Side-chain replacements in an antibody Fv modelled against a predicted Eggerthellaceae transcriptional regulator

The target is a predicted transcriptional regulator from Eggerthellaceae, possibly a single domain of it.

Target sequence: MENTSLKSQVGSNIARLRTAAGIPQGSFALMVGVSRQYLIDIESGRANPTVDVLERIAGGLDIPIRALFEDF

Starting Fv, numbered sequentially along each chain: VH: EVQLLESGGGLVQPGGSLRLSCAASGFTFSDYAMSWVRQAPGKGLEWVSAISLSGDSTYYADSVKGRFTISRDNSKNTLYLQMNSLRAEDTAVYYCVKGTFKGADISPAGLGSWGRGTTVTVSS VL: QSVLTQPPSVSEAPGQRVTIACSGSSSNIGANFVSWYQQLPGKAPTLLIYYAFLRPSGVSDRFSGSKSGTSASLAISGLQSEDEADYYCAAWDSSLSAWVFGGGTKVTVL

Predicted structure:
Amino acid sequence: MENTSLKSQVGSNIARLRTAAGIPQGSFALMVGVSRQYLIDIESGRANPTVDVLERIAGGLDIPIRALFEDF
Amino acid sequence: EVQLLESGGGLVQPGGSLRLSCAASGFTFSDYAMSWVRQAPGKGLEWVSAISLSGDSTYYADSVKGRFTISRDNSKNTLYLQMNSLRAEDTAVYYCVKGTFKGADISPAGLGSWGRGTTVTVSS
Amino acid sequence: QSVLTQPPSVSEAPGQRVTIACSGSSSNIGANFVSWYQQLPGKAPTLLIYYAFLRPSGVSDRFSGSKSGTSASLAISGLQSEDEADYYCAAWDSSLSAWVFGGGTKVTVL
């Protein structure tokens, strides 16, 4: 049994949804106004993004912000 | 207010050629991948071709490879499909389809807005 | 034969719930999300569901989607006469590098 942190779950969801949308990581970082390294850290669960950053990410994926917190 | 208007359909004999156009408005055309999808009379949907934002990458269904060429002119907000060596099985309504996601060269999660279609009939 | 398998038709009485199954494989639905399109008689298709379960703005919450393994499902609750249409599932197929569609399902309201 494994406990996954919320940051890791959200990061994994972002990576999966971005990849499914067909958007390269570098292009997506530019689109949502973060550095490429910060997006890497977000997607890997190493970063603790603000609500404002998560809103921009959800907007870039054309999804409601709550979708970032669901099990995929 | 996305608008996609296909034109260039018509009646053509087997072996002939047609060029379809799709005039786009209501969005930044160069930010989106585009596709053609067709529907034969009384049949289902069949994806035909896709083109990336810049036009550098193109993709084709096996049924049309070597005969059809997709292209775009971002300065004119227009998508094209050149159809050569037409066959009876190419008879269909052809839809212009905008990709869902800004900045995605291909949009695997879904095809977005669809035009009204233009009819191609290949018959002797 | 379509790559994805759907029943050719379903019917139910007004106000009831219908479900439409879509069966695929590991290279399409198993590897990628599914999308659903509604085609009203004589009209172009419109996007109904993307990412397997999300609705675009303007789509009624009576429509819901799900996916499990290599299969997906569209549900229509509170069935109404304006829901009479053809419904198509689609997915990217990673091995073909192509979009693949189901054969379509005609929904009839009794």

All structures and outcomes below are computed from models of the binding interface, and none is measured.

The first mutant combines VH Gly103Trp + VH Asp105Asn + VL Phe33Tyr. Its predicted binding outlook is strongly positive, and it becomes the running best. In CDR-H3, VH Gly103 only grazes target Pro24, whereas tryptophan covers target Ser27, Leu30 and Met31, a largely hydrophobic helical patch. VH Asn105 turns a marginal contact with target Gly22 into a main-chain hydrogen bond. In CDR-L1, VL Tyr33 gives up target Leu17 but stays against Ala20 and Phe72, and adds hydrogen bonds to Arg16 and the Phe72 backbone. Nearby, VH Phe101 and VH Ala104 reach target Ile23, and VH Lys102 reaches Met31. The gain cannot be assigned to any single replacement.

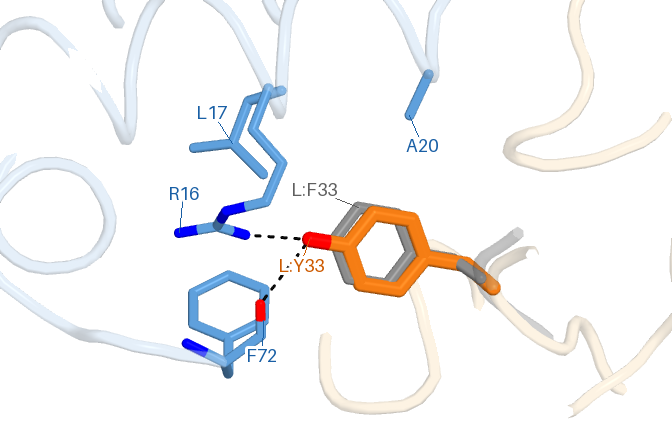
VL Phe33Tyr beside target Arg16, Leu17, Ala20 and Phe72, with the old side chain in gray, the new one in orange and target residues in blue. These views use one predicted model apiece and draw its polar contacts as dashes; the text goes by what most predictions agree on, which may be fewer bonds.

For VH Pro108Ser, the prediction is much poorer binding, and proline stays. This CDR-H3 proline rests on target Ala20, and with serine the complex has no reliable modelled arrangement. Proline restricts the backbone, so releasing it may cost more than this design's other contacts can offset.

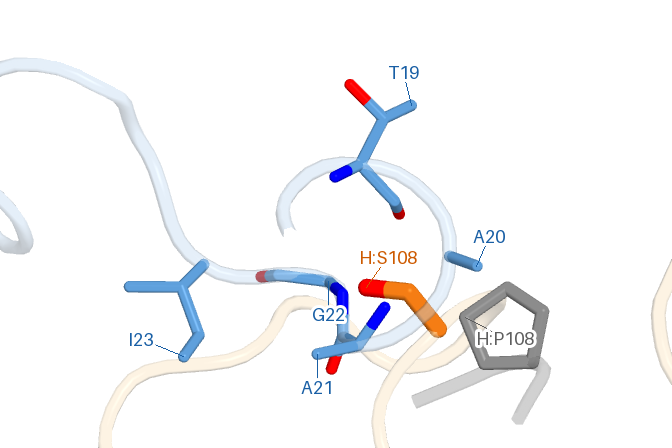
VH Pro108Ser laid onto the earlier design's pose, near target Ala20, Ala21 and Gly22.

The VH Thr100Lys mutant is predicted to bind more tightly than the running best, and takes its place. Threonine at this CDR-H3 position makes no consistent contact, while the longer, positively charged lysine forms a salt bridge with Asp62 in a target loop. That charge pair is the probable source of the gain. VL Tyr51 also picks up target Phe72, and VH Ala104 loses Ile23.

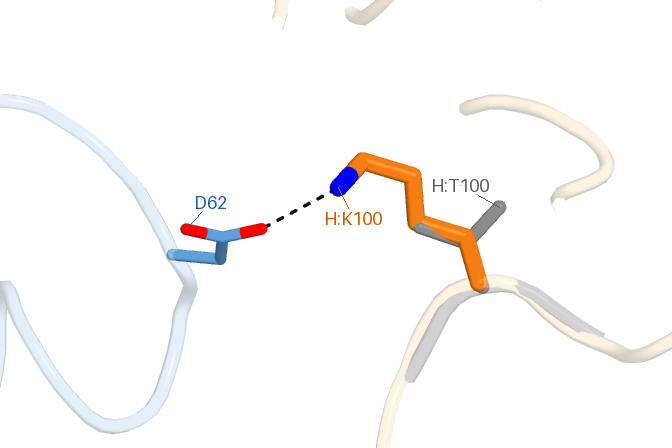
VH Thr100Lys with target Asp62.

Carrying VH Phe101Leu, the Fv forms a predicted interaction far weaker than that of the running best, so the replacement is dropped. Phenylalanine lies against target Ala21 and Leu61, and the leucine mutant cannot be placed with confidence. Leucine is also hydrophobic, which suggests that the site needs the reach or flat face of the ring.

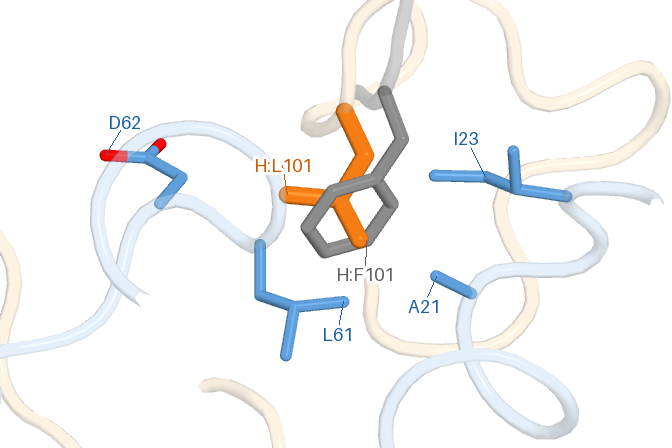
VH Phe101Leu among target Ala21, Ile23, Leu61 and Asp62.

The computed binding outlook for VH Ser107Thr is neutral, and serine is retained. Serine only brushes target Ala21, and threonine has no persistent contact. The added methyl group apparently finds nothing to bury itself against.

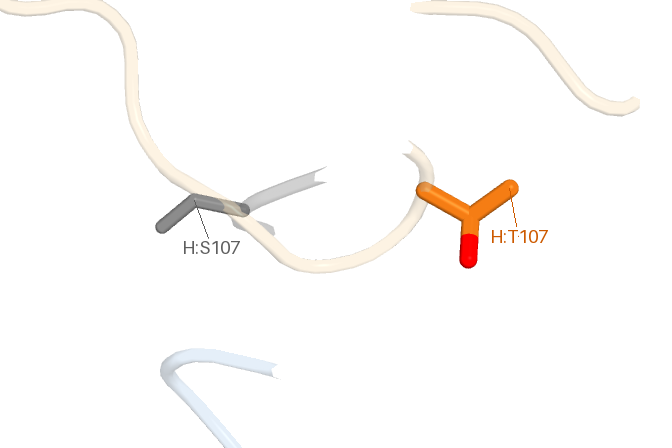
VH Ser107Thr with the old binder laid onto the new pose and no target residue close enough to draw.

VH Ala104Leu yields much poorer predicted binding and is not kept. Alanine sits against Gly22 in a target loop, and leucine leaves the docking uncertain. Glycine allows a close approach to the target backbone, so a branched side chain may simply not fit.

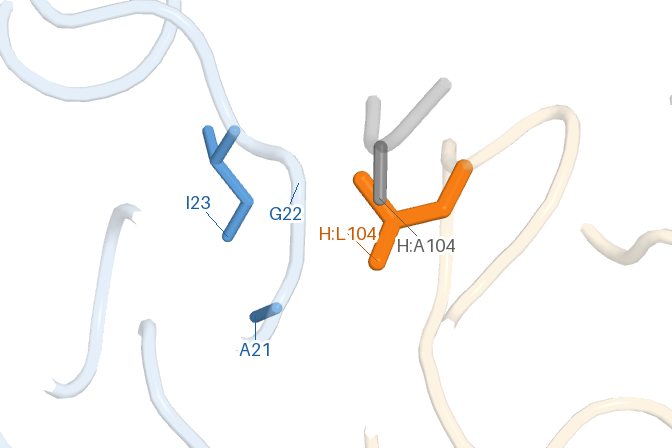
VH Ala104Leu beside target Ala21, Gly22 and Ile23.

The VH Pro108Asp mutant is expected to bind far less tightly than the running best, which stands. Proline now makes only light contact with target Ala20 and Gly22, yet aspartate gives no dependable pose. Besides freeing the loop, it would bring a negative charge near target backbone carbonyls, a plausible source of repulsion.

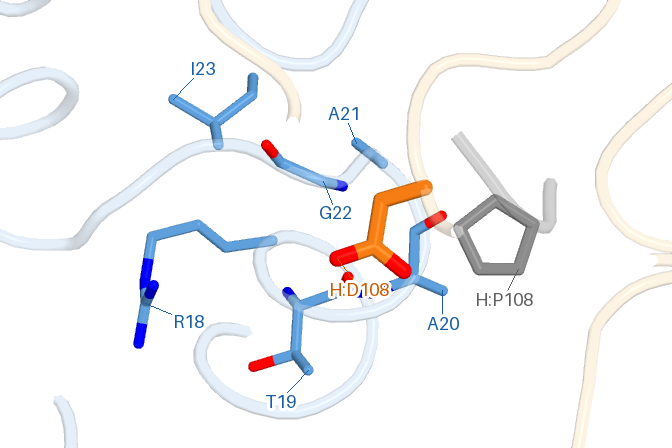
VH Pro108Asp laid onto the earlier design's pose, near target Arg18 through Ile23.

With VH Ile106Phe, the modelled interaction matches that of the running best, and isoleucine stays. Isoleucine makes no lasting contact, and the ring merely skims target Ala21 and Gly22. Added hydrophobic bulk seems to offer little at this peripheral CDR-H3 position.

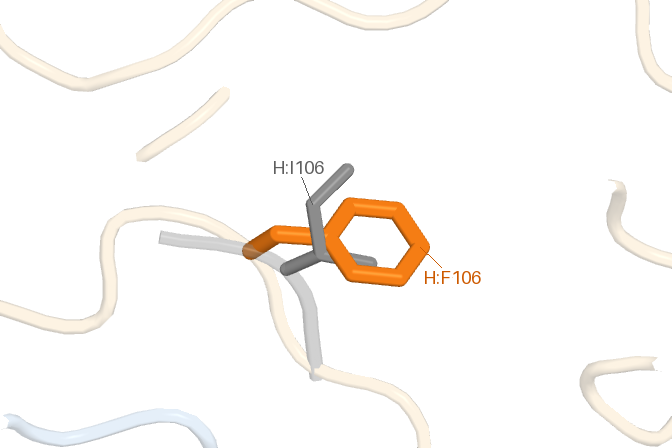
VH Ile106Phe, with no target residue close enough to draw.

For VH Lys100Asn + VH Trp103Phe + VH Asn105Asp, the predicted binding outlook is negative, and none of the replacements is carried forward. Neutral VH Asn100 only grazes target Asp62, so the salt bridge is gone. VH Phe103 keeps target Ser27 and Met31 but loses Leu30. VH position 105 has only marginal contact with target Gly22 as either residue. The lost charge pair and smaller ring are both reasonable causes, but this mutant does not separate them.

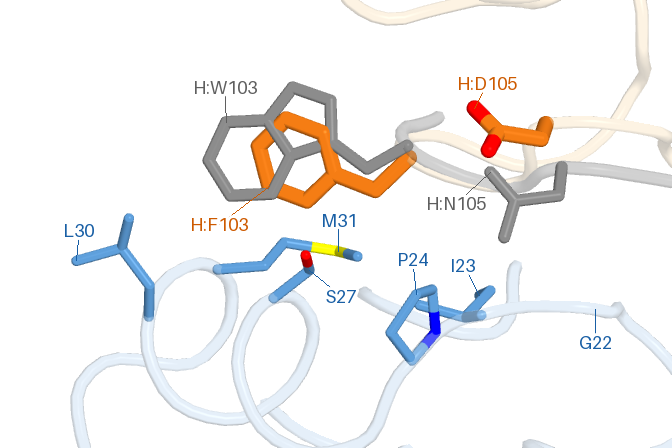
VH Trp103Phe + VH Asn105Asp near target Gly22, Ile23, Pro24, Ser27, Leu30 and Met31.

VH Ala109Thr leaves predicted binding essentially unaffected and is not adopted. This CDR-H3 alanine forms a main-chain hydrogen bond with target Ala20, and threonine also bonds to the Ala20 backbone. The exchange appears to preserve the interaction without adding to it.

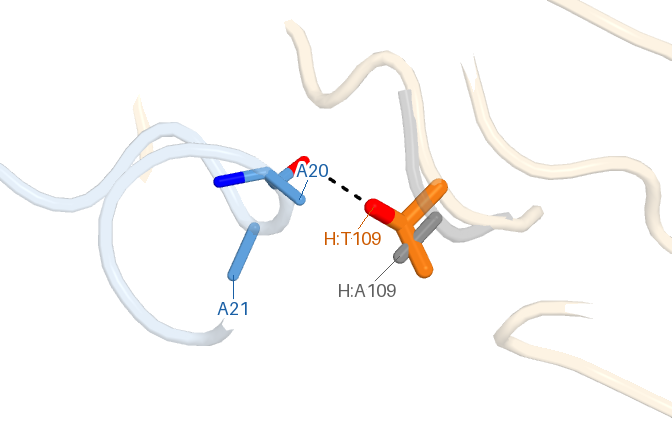
VH Ala109Thr beside target Ala20 and Ala21.

The VH Ser107Pro mutant is expected to bind about as well as the running best, which is unchanged. The faint contact with target Ala21 disappears, as does the main-chain hydrogen bond between VH Ala109 and target Ala20. The contacts do not explain why that loss costs so little.

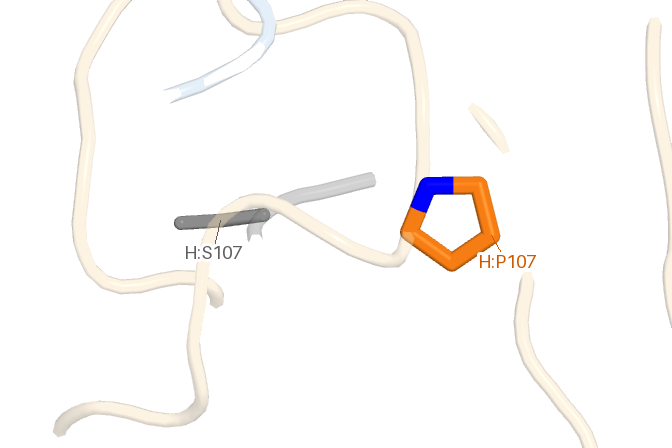
VH Ser107Pro with the old binder laid onto the new pose and no target residue close enough to draw.

Carrying VH Lys102Leu + VL Tyr33Arg + VL Tyr50Arg, the Fv has a far weaker predicted interaction, and the set is discarded. Beforehand, VH Lys102 lies against target Met31, and VL Tyr33 engages Arg16, Ala20 and Phe72. The framework residue VL Tyr50 bonds to the backbone of target Asp62 and touches Ile63. The mutant has no credible pose. Removing aromatic rings from hydrophobic surfaces and placing a positive charge near target Arg16 could both contribute, although no individual cause is isolated.

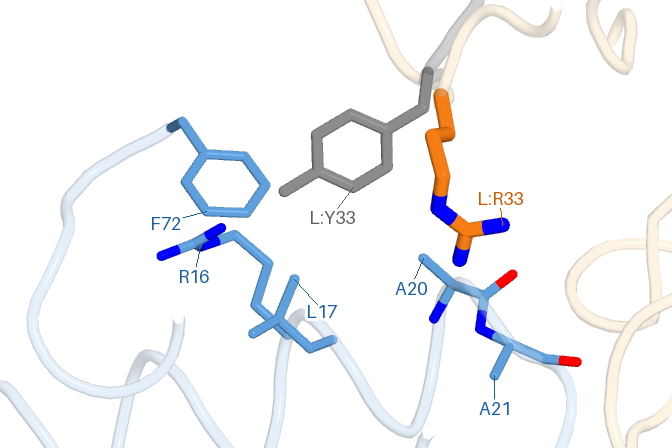
VL Tyr33Arg laid onto the earlier design's pose, near target Arg16, Leu17, Ala20, Ala21 and Phe72.

The modelled binding outlook for VH Trp103Val is negative, so tryptophan remains. Valine still meets target Ser27 and Met31 but falls short of Leu30, as phenylalanine did. This isolated change supports the inference that the broad indole ring helps by spanning the whole patch.

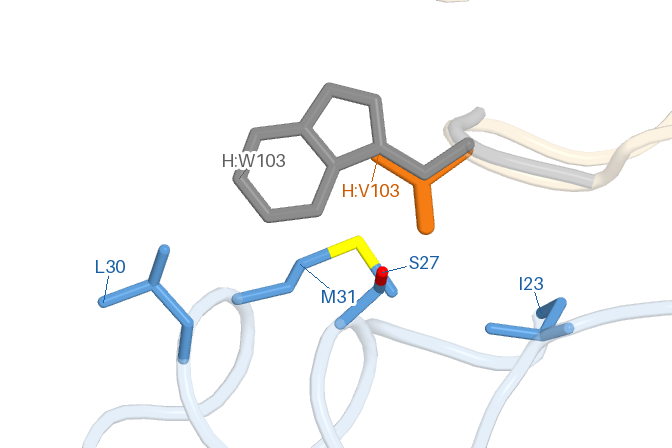
VH Trp103Val near target Ile23, Ser27, Leu30 and Met31.

For VH Ala104Tyr, the prediction is much poorer binding, and alanine is kept. The close fit against target Gly22 gives way to an unresolved binding mode. Since an aromatic and an aliphatic side chain fare alike, limited space is the simplest explanation.

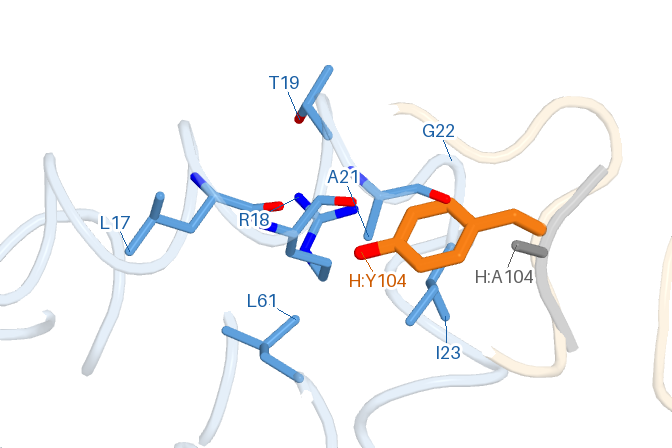
VH Ala104Tyr laid onto the earlier design's pose, near target Leu17, Ala21, Gly22, Ile23 and Leu61.

Tested again, now alongside VH Lys100, the VH Pro108Ser mutant is predicted to bind more tightly and becomes the running best. Where proline only brushes target Ala20 and Gly22, serine bonds to the Ala20 backbone through both its main chain and its side chain. Neighbouring VH Ser107 also gains a hydrogen bond to that backbone. Unlike proline, serine has an amide hydrogen and a hydroxyl to donate. The earlier, unfavorable test differs only in having VH Thr100, so the salt bridge may steady the loop enough for these bonds to form, though variability in the predictions could also contribute.

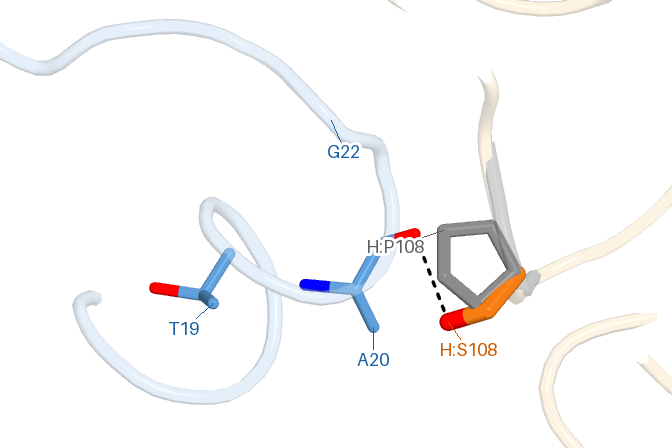
VH Pro108Ser beside target Thr19, Ala20 and Gly22.

With VH Trp103Tyr, the computed interaction is far weaker than that of the running best, and tryptophan stays. Tryptophan covers target Ser27, Leu30 and Met31, whereas tyrosine yields no trustworthy placement. A smaller ring with a polar tip may suit this patch poorly, but the contacts do not show why the penalty exceeds that of valine.

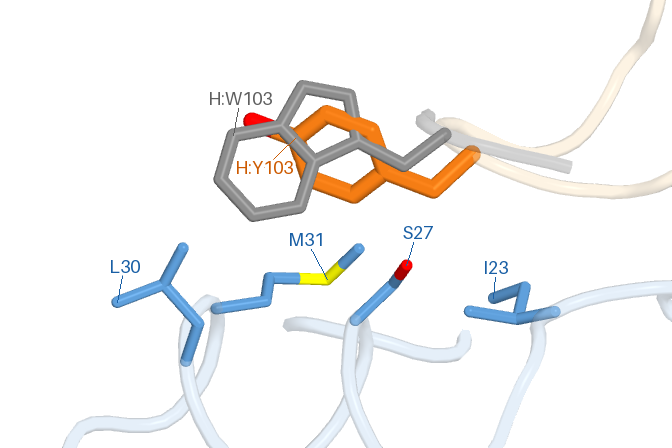
VH Trp103Tyr laid onto the earlier design's pose, near target Ile23, Ser27, Leu30 and Met31.

The predicted binding outlook for VL Tyr50Leu is strongly negative, and tyrosine is retained. Leucine keeps neither the hydrogen bond to the backbone of target Asp62 nor the packing against Ile63, presumably because it is shorter and lacks a hydroxyl. VH Ser107 also loses its hold on target Ala20 and Ala21. New contacts from VH Lys100 to target Asp62 and from VH Asn105 to Gly22 evidently do not compensate.

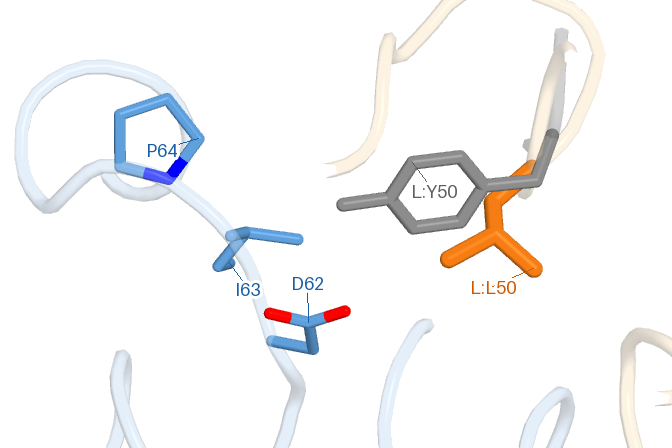
VL Tyr50Leu near target Asp62, Ile63 and Pro64.

The best design overall carries VH Thr100Lys + VH Gly103Trp + VH Asp105Asn + VH Pro108Ser + VL Phe33Tyr. It is predicted to bind far better than the starting Fv, and its interface is modelled with confidence.

Final Fv: VH: EVQLLESGGGLVQPGGSLRLSCAASGFTFSDYAMSWVRQAPGKGLEWVSAISLSGDSTYYADSVKGRFTISRDNSKNTLYLQMNSLRAEDTAVYYCVKGKFKWANISSAGLGSWGRGTTVTVSS VL: QSVLTQPPSVSEAPGQRVTIACSGSSSNIGANYVSWYQQLPGKAPTLLIYYAFLRPSGVSDRFSGSKSGTSASLAISGLQSEDEADYYCAAWDSSLSAWVFGGGTKVTVL

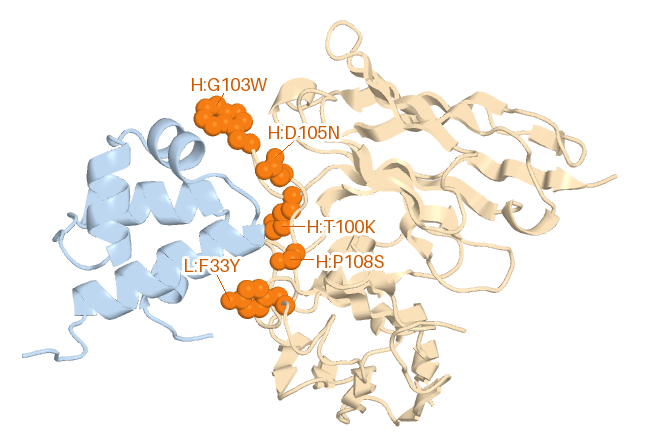
The final complex, with the target in pale blue, the binder in pale orange and side chains that differ from the start as orange spheres.

Against this target, the predictions favor aromatic packing supported by a charge pair and backbone hydrogen bonds. In CDR-H3, they favor lysine at VH 100 opposite target Asp62, phenylalanine at VH 101 against Ala21, Ile23 and Leu61, and tryptophan at VH 103 across Ser27, Leu30 and Met31. VH 104 is best kept small beside target Gly22. Serine at VH 108 suits the backbone of target Ala20, but is favored only with VH Lys100 present. VH Lys102 and VH Asn105 also contact the target, though neither is tested alone, while the replacements tried at VH 106, 107 and 109 make little difference.

In VL, the models favor Tyr50, whose ring and hydroxyl match target Ile63 and the Asp62 backbone. VL Tyr33 engages target Arg16, Ala20 and Phe72, although its separate contribution is unknown. The untested CDR-L2 residues VL Tyr51, Phe53 and Leu54 together cover the hydrophobic surface of target Leu17, Ile63, Ala67 and Phe72. The predictions argue against smaller side chains at VH 101, VH 103 and VL 50, bulk at VH 104, aspartate at VH 108, and the combination that puts arginines at VL 33 and 50 with leucine at VH 102.